Client: The target, a ketopantoate reductase family protein from Bacillales, presents a greasy patch beside an exposed strand edge. How does a binder cover the one while satisfying the backbone hydrogen bonds of the other?

The target sequence: MGTKQNRLLIFGAGVIGSVYAVRFAQYGLDVTILARGKRLDELRRNGLRYNDNGTIKQIAVKTIEKLDNDDIYDFIFVPVRYDQAESALTALKDNQSKTIVTLINTIGYDTWLEIVGDRLLPGFPGAGGDI

The starting minibinder: MKLKTYKEKVLEFLKDLFGVEPSQIDEFILFFKFNKETGKMELVILALFKKGDDEDDLEAEIKTVPVEDLTPEQLEAVKQFMLEQIKKNPNYNQ

Modelled complex:
């Protein structure tokens, strides 16, 4: 077991962000989710809820309401649709974390690069199992 | 004879990289990162493993592989897998 644990942030607690946060937490990653309002209150009270073969289960999750500029994560995942990416990245522009990973399967990000620069990396998820 | 998909070729690479059985990789995320300290491109792999018959026996690992350490076949499979995902994005050509 290594001595360093990557700090992961899921930037947003919508449907996509919640799915990734559940998976990351289930697999033991050090994950925090950014959330606001009623969603934040729900997460702090109930954790992340998910369907496991018809049964609703819960998993505890670390939450933040605001990402300070000097609060550094090893990876910030931005789990939003293409049409929401610019506003999410704009909210990240002054945070000093060095690696921001989108999960929307695109390379067309000229305006995104103007916002966050070379920190922006397109991430490409895949399902395992079937070989 | 059956041709392997690019995802299948990526999974073979990941199985070898992590030393696991095919069924143990549940999900993965790939991204390239430029390492400013070395001046070299790296492939970062976040992988989720289901390592036993117990659903609670779940693990994750993040590995970084310099692109120059990939075989040409491995690099091509990764690039083509990513391109396939880009082409499936409903906003790619719109």

Consultant: This binder pairs its first strand with target F124, G126 and G128, lays its sheet over target F24, Y27, L29 and F75, and rests its second helix on target F124. All structures and outcomes here are computed, not measured. Each round is compared with the incumbent, the best design so far.

Client: In the binder's first strand, F28 pairs with target G126 and F32 grazes target L121; second-strand L48 lies against target Y27. How does F28M/F32M/L48Y affect affinity?

Consultant: Predicted affinity falls sharply, and no reliable bound arrangement emerges. Losing the ring at 28 or crowding position 48 could be responsible, but the mutations cannot be separated.

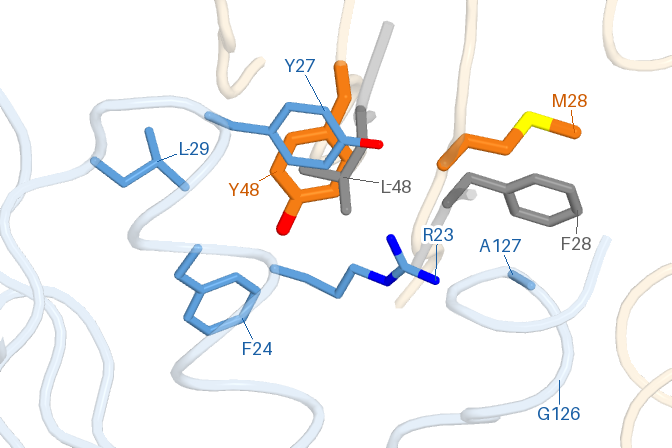
F28M and L48Y near target F24, Y27 and G126, with old side chains gray, new ones orange and target residues blue. Throughout, dashed lines are the polar contacts of just the one model drawn; some don't hold up in repeat predictions, and the text doesn't count them.

Client: Third-strand A60 sits against target Y27 and L29 and makes a backbone hydrogen bond to that tyrosine. Does A60E improve on the incumbent?

Consultant: No, modelled binding declines steeply, leaving the binder's placement uncertain. A long, charged glutamate probably cannot fit where a methyl group meets nonpolar surface.

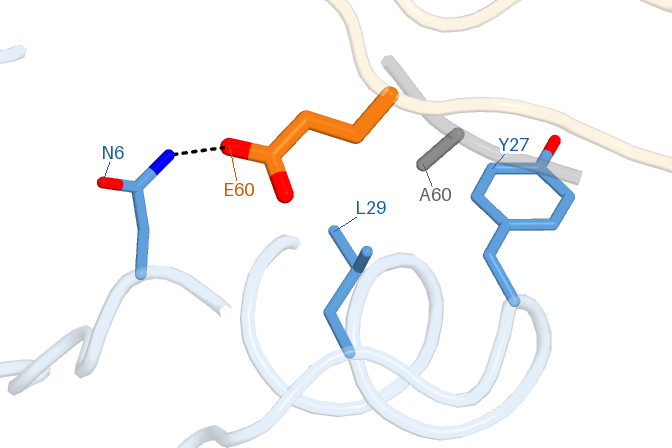
A60E beside target N6, Y27 and L29.

Client: Binder loop residue N91 leans on target Y82. Does N91Y favour binding or disfavour it?

Consultant: The prediction favours it, so N91Y is carried forward. The tyrosine also meets target Y82, plausibly offering that ring a broader surface. Meanwhile target R23 gains contact with binder L48 and loses its salt bridge to binder D26.

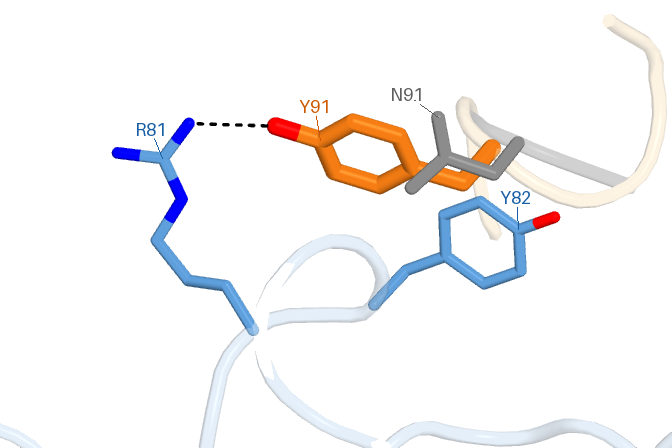
N91Y beside target R81 and Y82.

Client: Second-strand L46 covers target F24 and L29, third-strand E59 brushes target Y27, and second-helix Q85 meets target N105 and F124. What is the net effect of L46K/E59G/Q85V?

Consultant: A large predicted loss, with no dependable complex. Burying lysine's charge in the greasy patch is a likely cause, though glycine could also loosen the strand, and valine the helix.

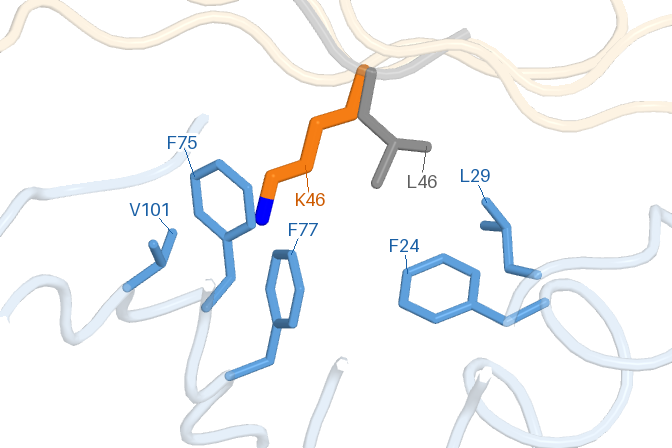
L46K, overlaid on the earlier design's pose, among target F24, L29, F75 and F77.

Client: Is it correct that F32Y, at the first-strand position grazing target L121, outperforms the incumbent?

Consultant: No, it is predicted to underperform. Tyrosine makes the same marginal contact, and binder Q85 gains a hydrogen bond to the backbone of target P125. The contacts do not explain the decline.

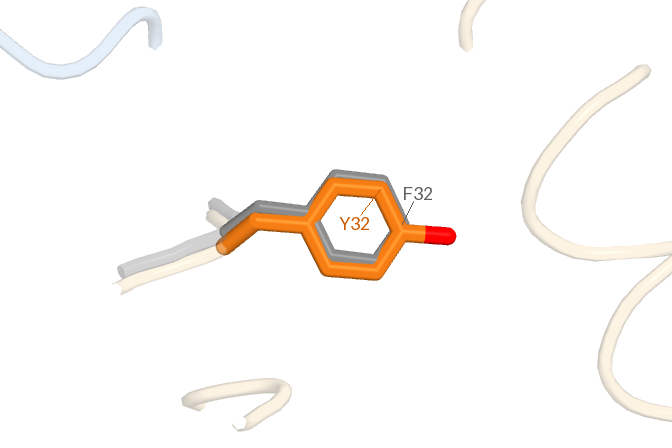
F32Y, with no target residue near enough to draw.

Client: Second-strand F49 skims target Y27, third-strand L58 rests on target Q26 and Y27, and loop residue N89 hydrogen-bonds to the backbone of target I104 and N105. What does F49Y/L58I/N89G do to affinity?

Consultant: Computed affinity decreases. Y49 still skims target Y27, I58 keeps that ring but loses target Q26, and G89 gives up the hydrogen bonds. Those losses may outweigh new contacts around target G128, though no mutation is isolated.

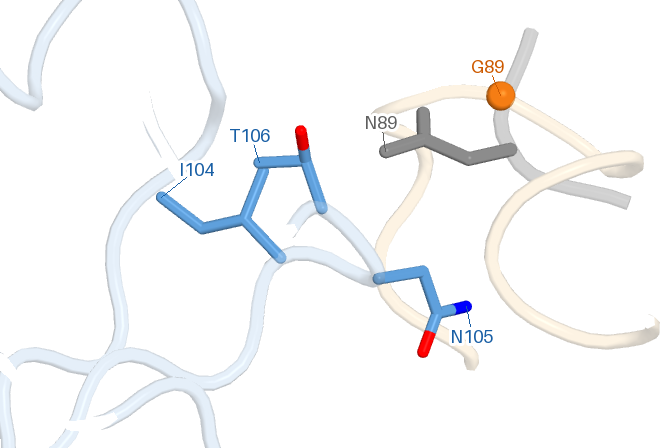
N89G beside target I104, N105 and T106.

Client: First-helix E8 touches target I131. In the first strand, D26 bonds to target Y27 and G128, while K33 bonds to target T99 and lies along L121. Does E8R/D26N/K33Q bind better than the incumbent?

Consultant: No, predicted binding declines. R8 hardly reaches target I131, N26 keeps its hydrogen bonds but sits less snugly on target Y27, and Q33 loses the bond to target T99. Small losses may be adding up.

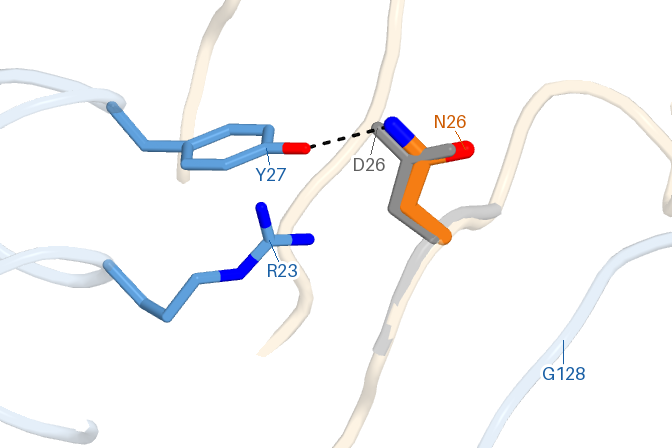
D26N near target R23, Y27 and G128.

Client: First-strand L30 pairs with target F124, binder F49 skims target Y27, and second-helix F81 only just reaches target F124, P125 and G126. Is L30V/F49Y/F81W favourable or unfavourable?

Consultant: Favourable in the prediction, and all three mutations join the incumbent. W81 now presses against that target stretch, while V30 and Y49 keep their predecessors' contacts. Binder P22 also gains a backbone bond to target G129. The larger indole plausibly fills space over the strand, although credit belongs to the set.

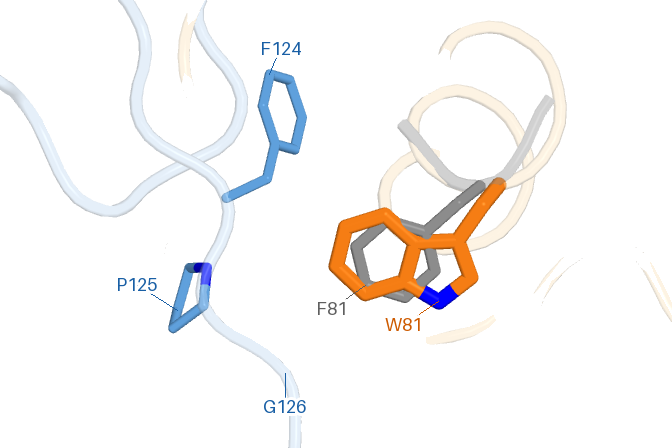
F81W against target F124, P125 and G126.

Client: Binder loop residue I25 contacts target G128, binder L58 contacts target Y27, and second-helix M82 contacts target F124. What is the net result of I25L/L58H/M82Y?

Consultant: A heavy loss in modelled binding, without a trustworthy docked structure. A rigid ring may not fit where methionine bends, and histidine is more polar than leucine, but the cause is unresolved.

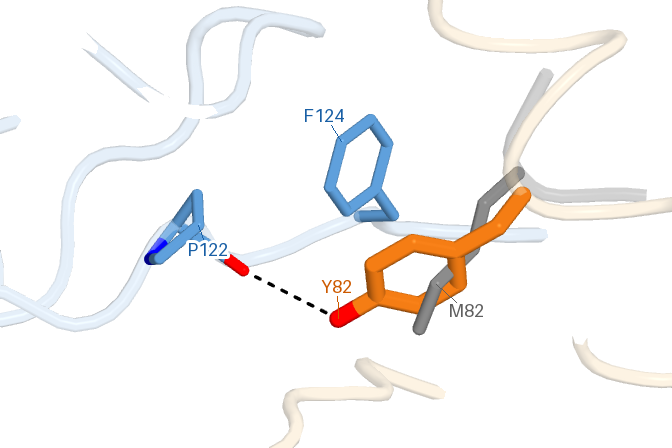
Binder M82Y near target P122 and F124.

Client: The binder's terminal Q94 lightly touches target Y82. Would Q94N outperform the incumbent?

Consultant: No, expected performance is on par, so the incumbent stays. The shorter asparagine has no lasting target contact, suggesting that the original touch contributes little.

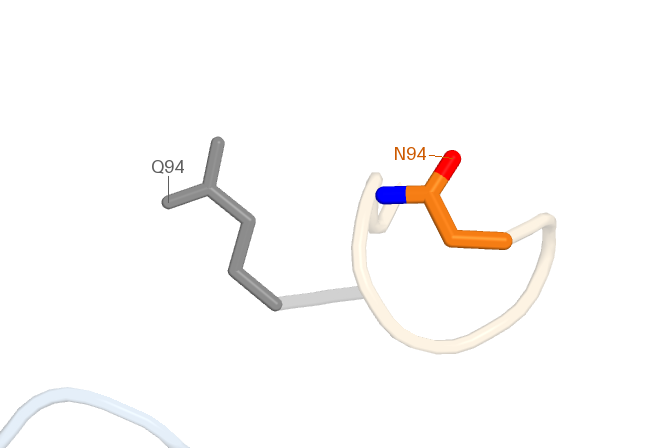
Q94N, with the old binder overlaid on the new pose and no target residue near enough to draw.

Client: First-helix K7 bonds to the backbone of target A127, binder L46 covers target F24 and L29, and binder L58 meets target Y27. Evaluate K7R/L46E/L58E.

Consultant: Predicted affinity drops greatly, and no convincing complex forms. Both charges at position 46 have now accompanied large losses. That fits a cost for stripping water from a charged group, though each came with other mutations.

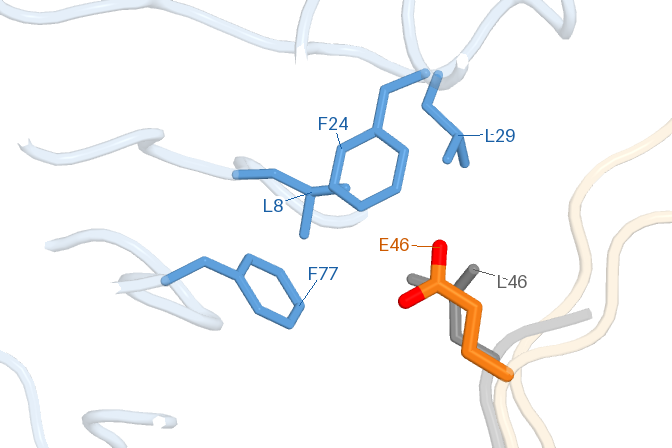
L46E, overlaid on the earlier design's pose, among target L8, F24, L29 and F77.

Client: Binder K33 bonds to target T99, binder L48 rests on target R23, F24 and Y27, and loop residue N93 has no stable partner. Does K33L/L48F/N93S improve binding?

Consultant: No, computed binding declines. F48 additionally reaches target L29 and S93 stays free, but L33 retains only its contact with target L121. Position 33 again loses its hydrogen bond in a weaker design, so that bond may matter; crowding at 48 is also possible.

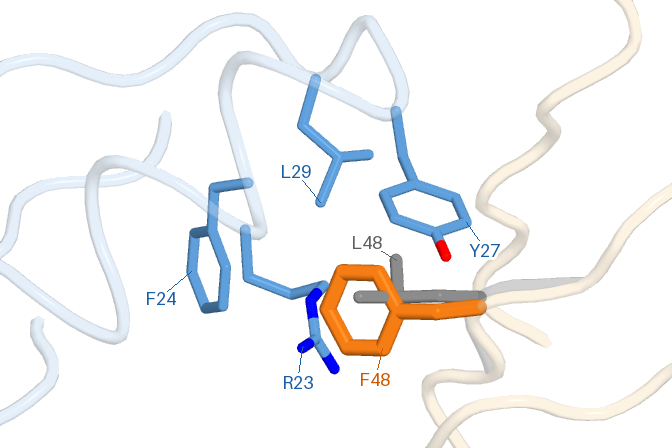
L48F among target R23, F24, Y27 and L29.

Client: Binder K15, in the first helix, and Q24, in a loop, have no persistent target contact, while A60 now touches just target L29. Does K15S/Q24N/A60G help or hinder?

Consultant: It helps predicted binding, and the set is kept. S15 and N24 remain off the interface, while G60 regains the backbone bond to target Y27. Binder L46 reaches target F77 and binder E27 settles against target R23, though the P22 backbone bond goes. Removing the methyl may let the sheet sit closer, consistent with glutamate's poor showing, but A60G is not tested alone.

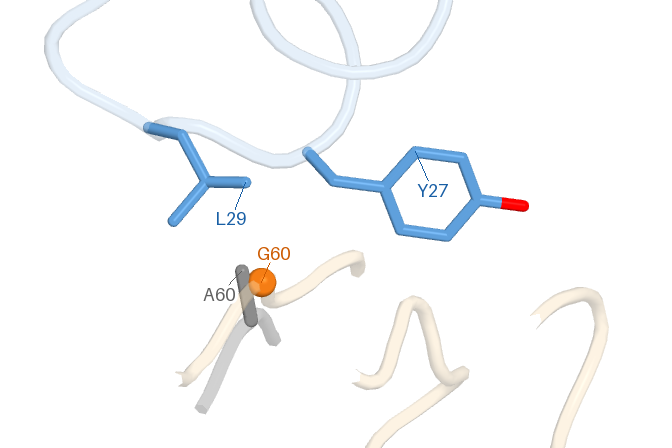
A60G beside target Y27 and L29.

Client: Binder E8 touches target I131, loop residue K36 forms a salt bridge with target D118, and binder Q94 is now unengaged. What is the net effect of E8Y/K36Y/Q94F?

Consultant: No net effect is predicted, and the incumbent stands. Y8 still touches target I131, Y36 hydrogen-bonds to target D118, and F94 finds no partner. One polar contact may be substituting for another.

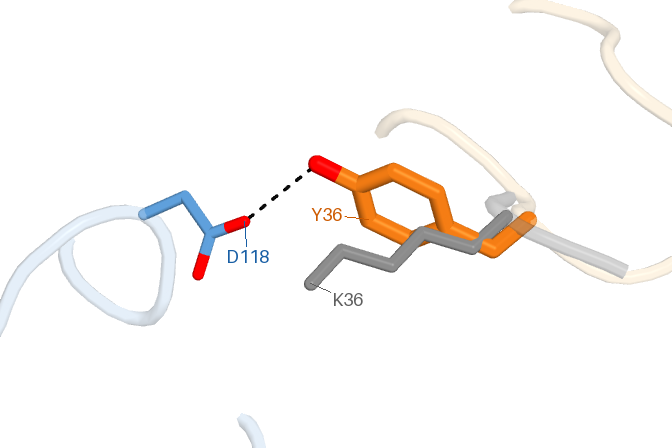
K36Y beside target D118.

Client: Binder V30 pairs with target F124, binder L46 covers target F24, L29 and F77, and third-strand I62 meets target N6, L8 and F75. Does V30P/L46I/I62T beat the incumbent?

Consultant: No, it is predicted to underperform badly. I46 keeps only target F77, and T62 only target F75, so uncovering the hydrophobic patch is a likely reason. P30 retains a backbone bond to target F124, although proline lacks an amide hydrogen and may strain the strand.

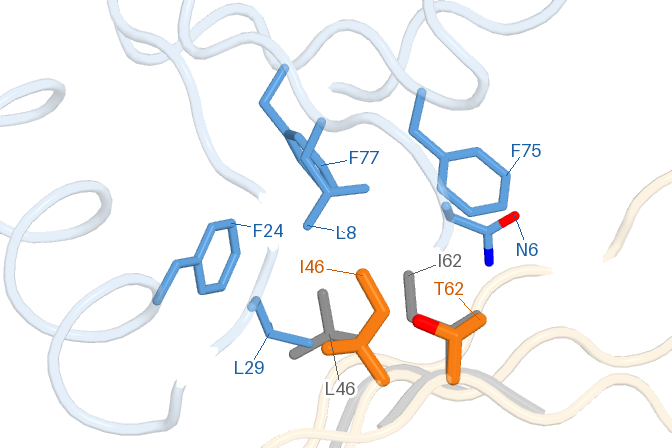
L46I and I62T among target L8, F24, L29, F75 and F77.

Client: How does affinity respond to V30L/N89Y/Y91K? Binder V30 pairs with target F124, binder N89 bonds to target I104 and N105, and binder Y91 leans on target Y82.

Consultant: Modelled affinity shows no discernible change, so these are not kept. L30 preserves the pairing, Y89 trades its hydrogen bonds for packing against target N105, and K91's backbone bonds to target Y109. Binder Y92 takes over target Y82 and adds backbone bonds, which may compensate.

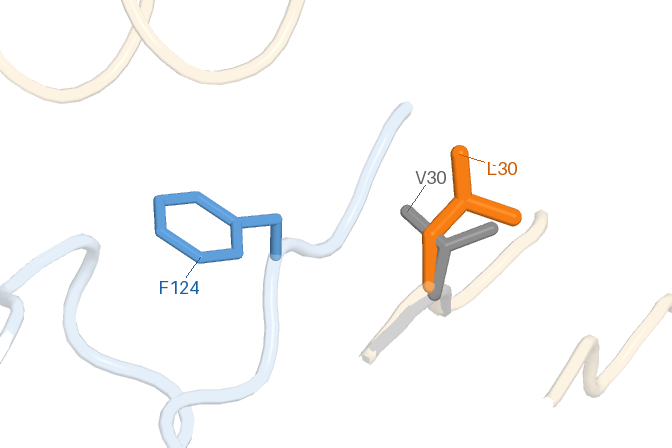
V30L beside target F124.

Client: Third-strand E59 only brushes target Y27. Does E59M improve on the incumbent?

Consultant: No, predicted binding is on a par. Methionine makes the same faint contact, so this side chain probably adds little to the interface.

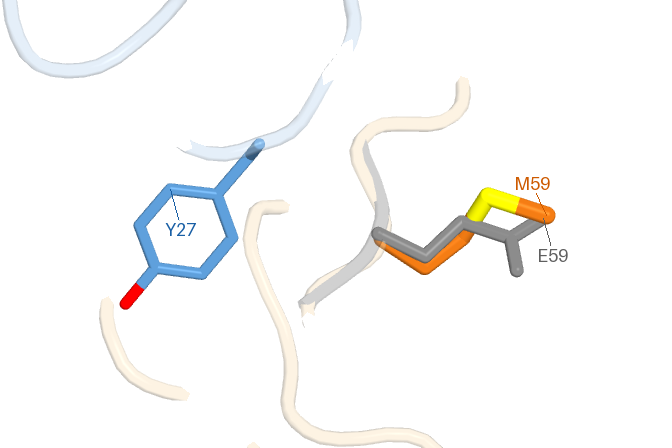
E59M near target Y27.

Client: Which design comes out best overall?

Consultant: The one carrying K15S/Q24N/L30V/F49Y/A60G/F81W/N91Y. It is predicted to bind far better than the start, with a confidently modelled interface.

Its sequence: MKLKTYKEKVLEFLSDLFGVEPSNIDEFIVFFKFNKETGKMELVILALYKKGDDEDDLEGEIKTVPVEDLTPEQLEAVKQWMLEQIKKNPYYNQ

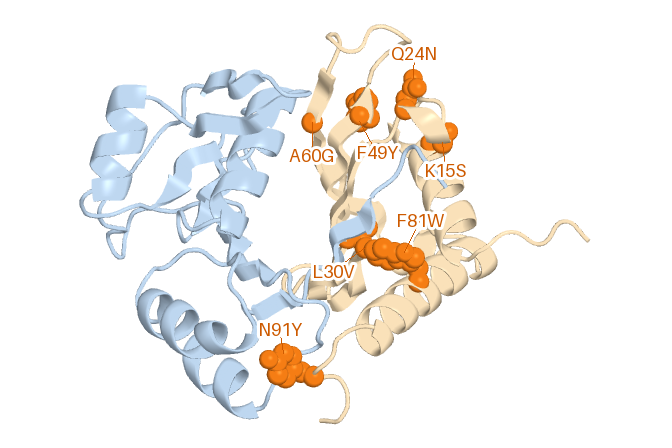
The final complex, with the target pale blue, the binder pale orange and side chains that differ from the start as orange spheres.

Client: What does this target want from a binder?

Consultant: The predictions favour an edge strand whose backbone, at binder positions 26, 28 and 30, pairs with target G128, G126 and F124. Valine or leucine appears acceptable at 30. Alongside it, nonpolar binder residues I29, F31, V44, L46, L48 and I62 cover the patch around target F24 and F75. Leucine seems to suit 46, and position 60 does best very small, with glycine in the best design.

Around that core, the predictions favour tyrosine at binder 91 against target Y82, the only gain traced to a single mutation. With less certainty, they favour tryptophan at 81 over the target strand, methionine at 82 beside it, and lysine at 33 reaching target T99. The substitutions at binder 36, 59 and 94 make little apparent difference.

They argue against glutamate at binder 60 and, on evidence from combined mutations, against charge at 46 or any change that pulls 46 and 62 back from the hydrophobic patch.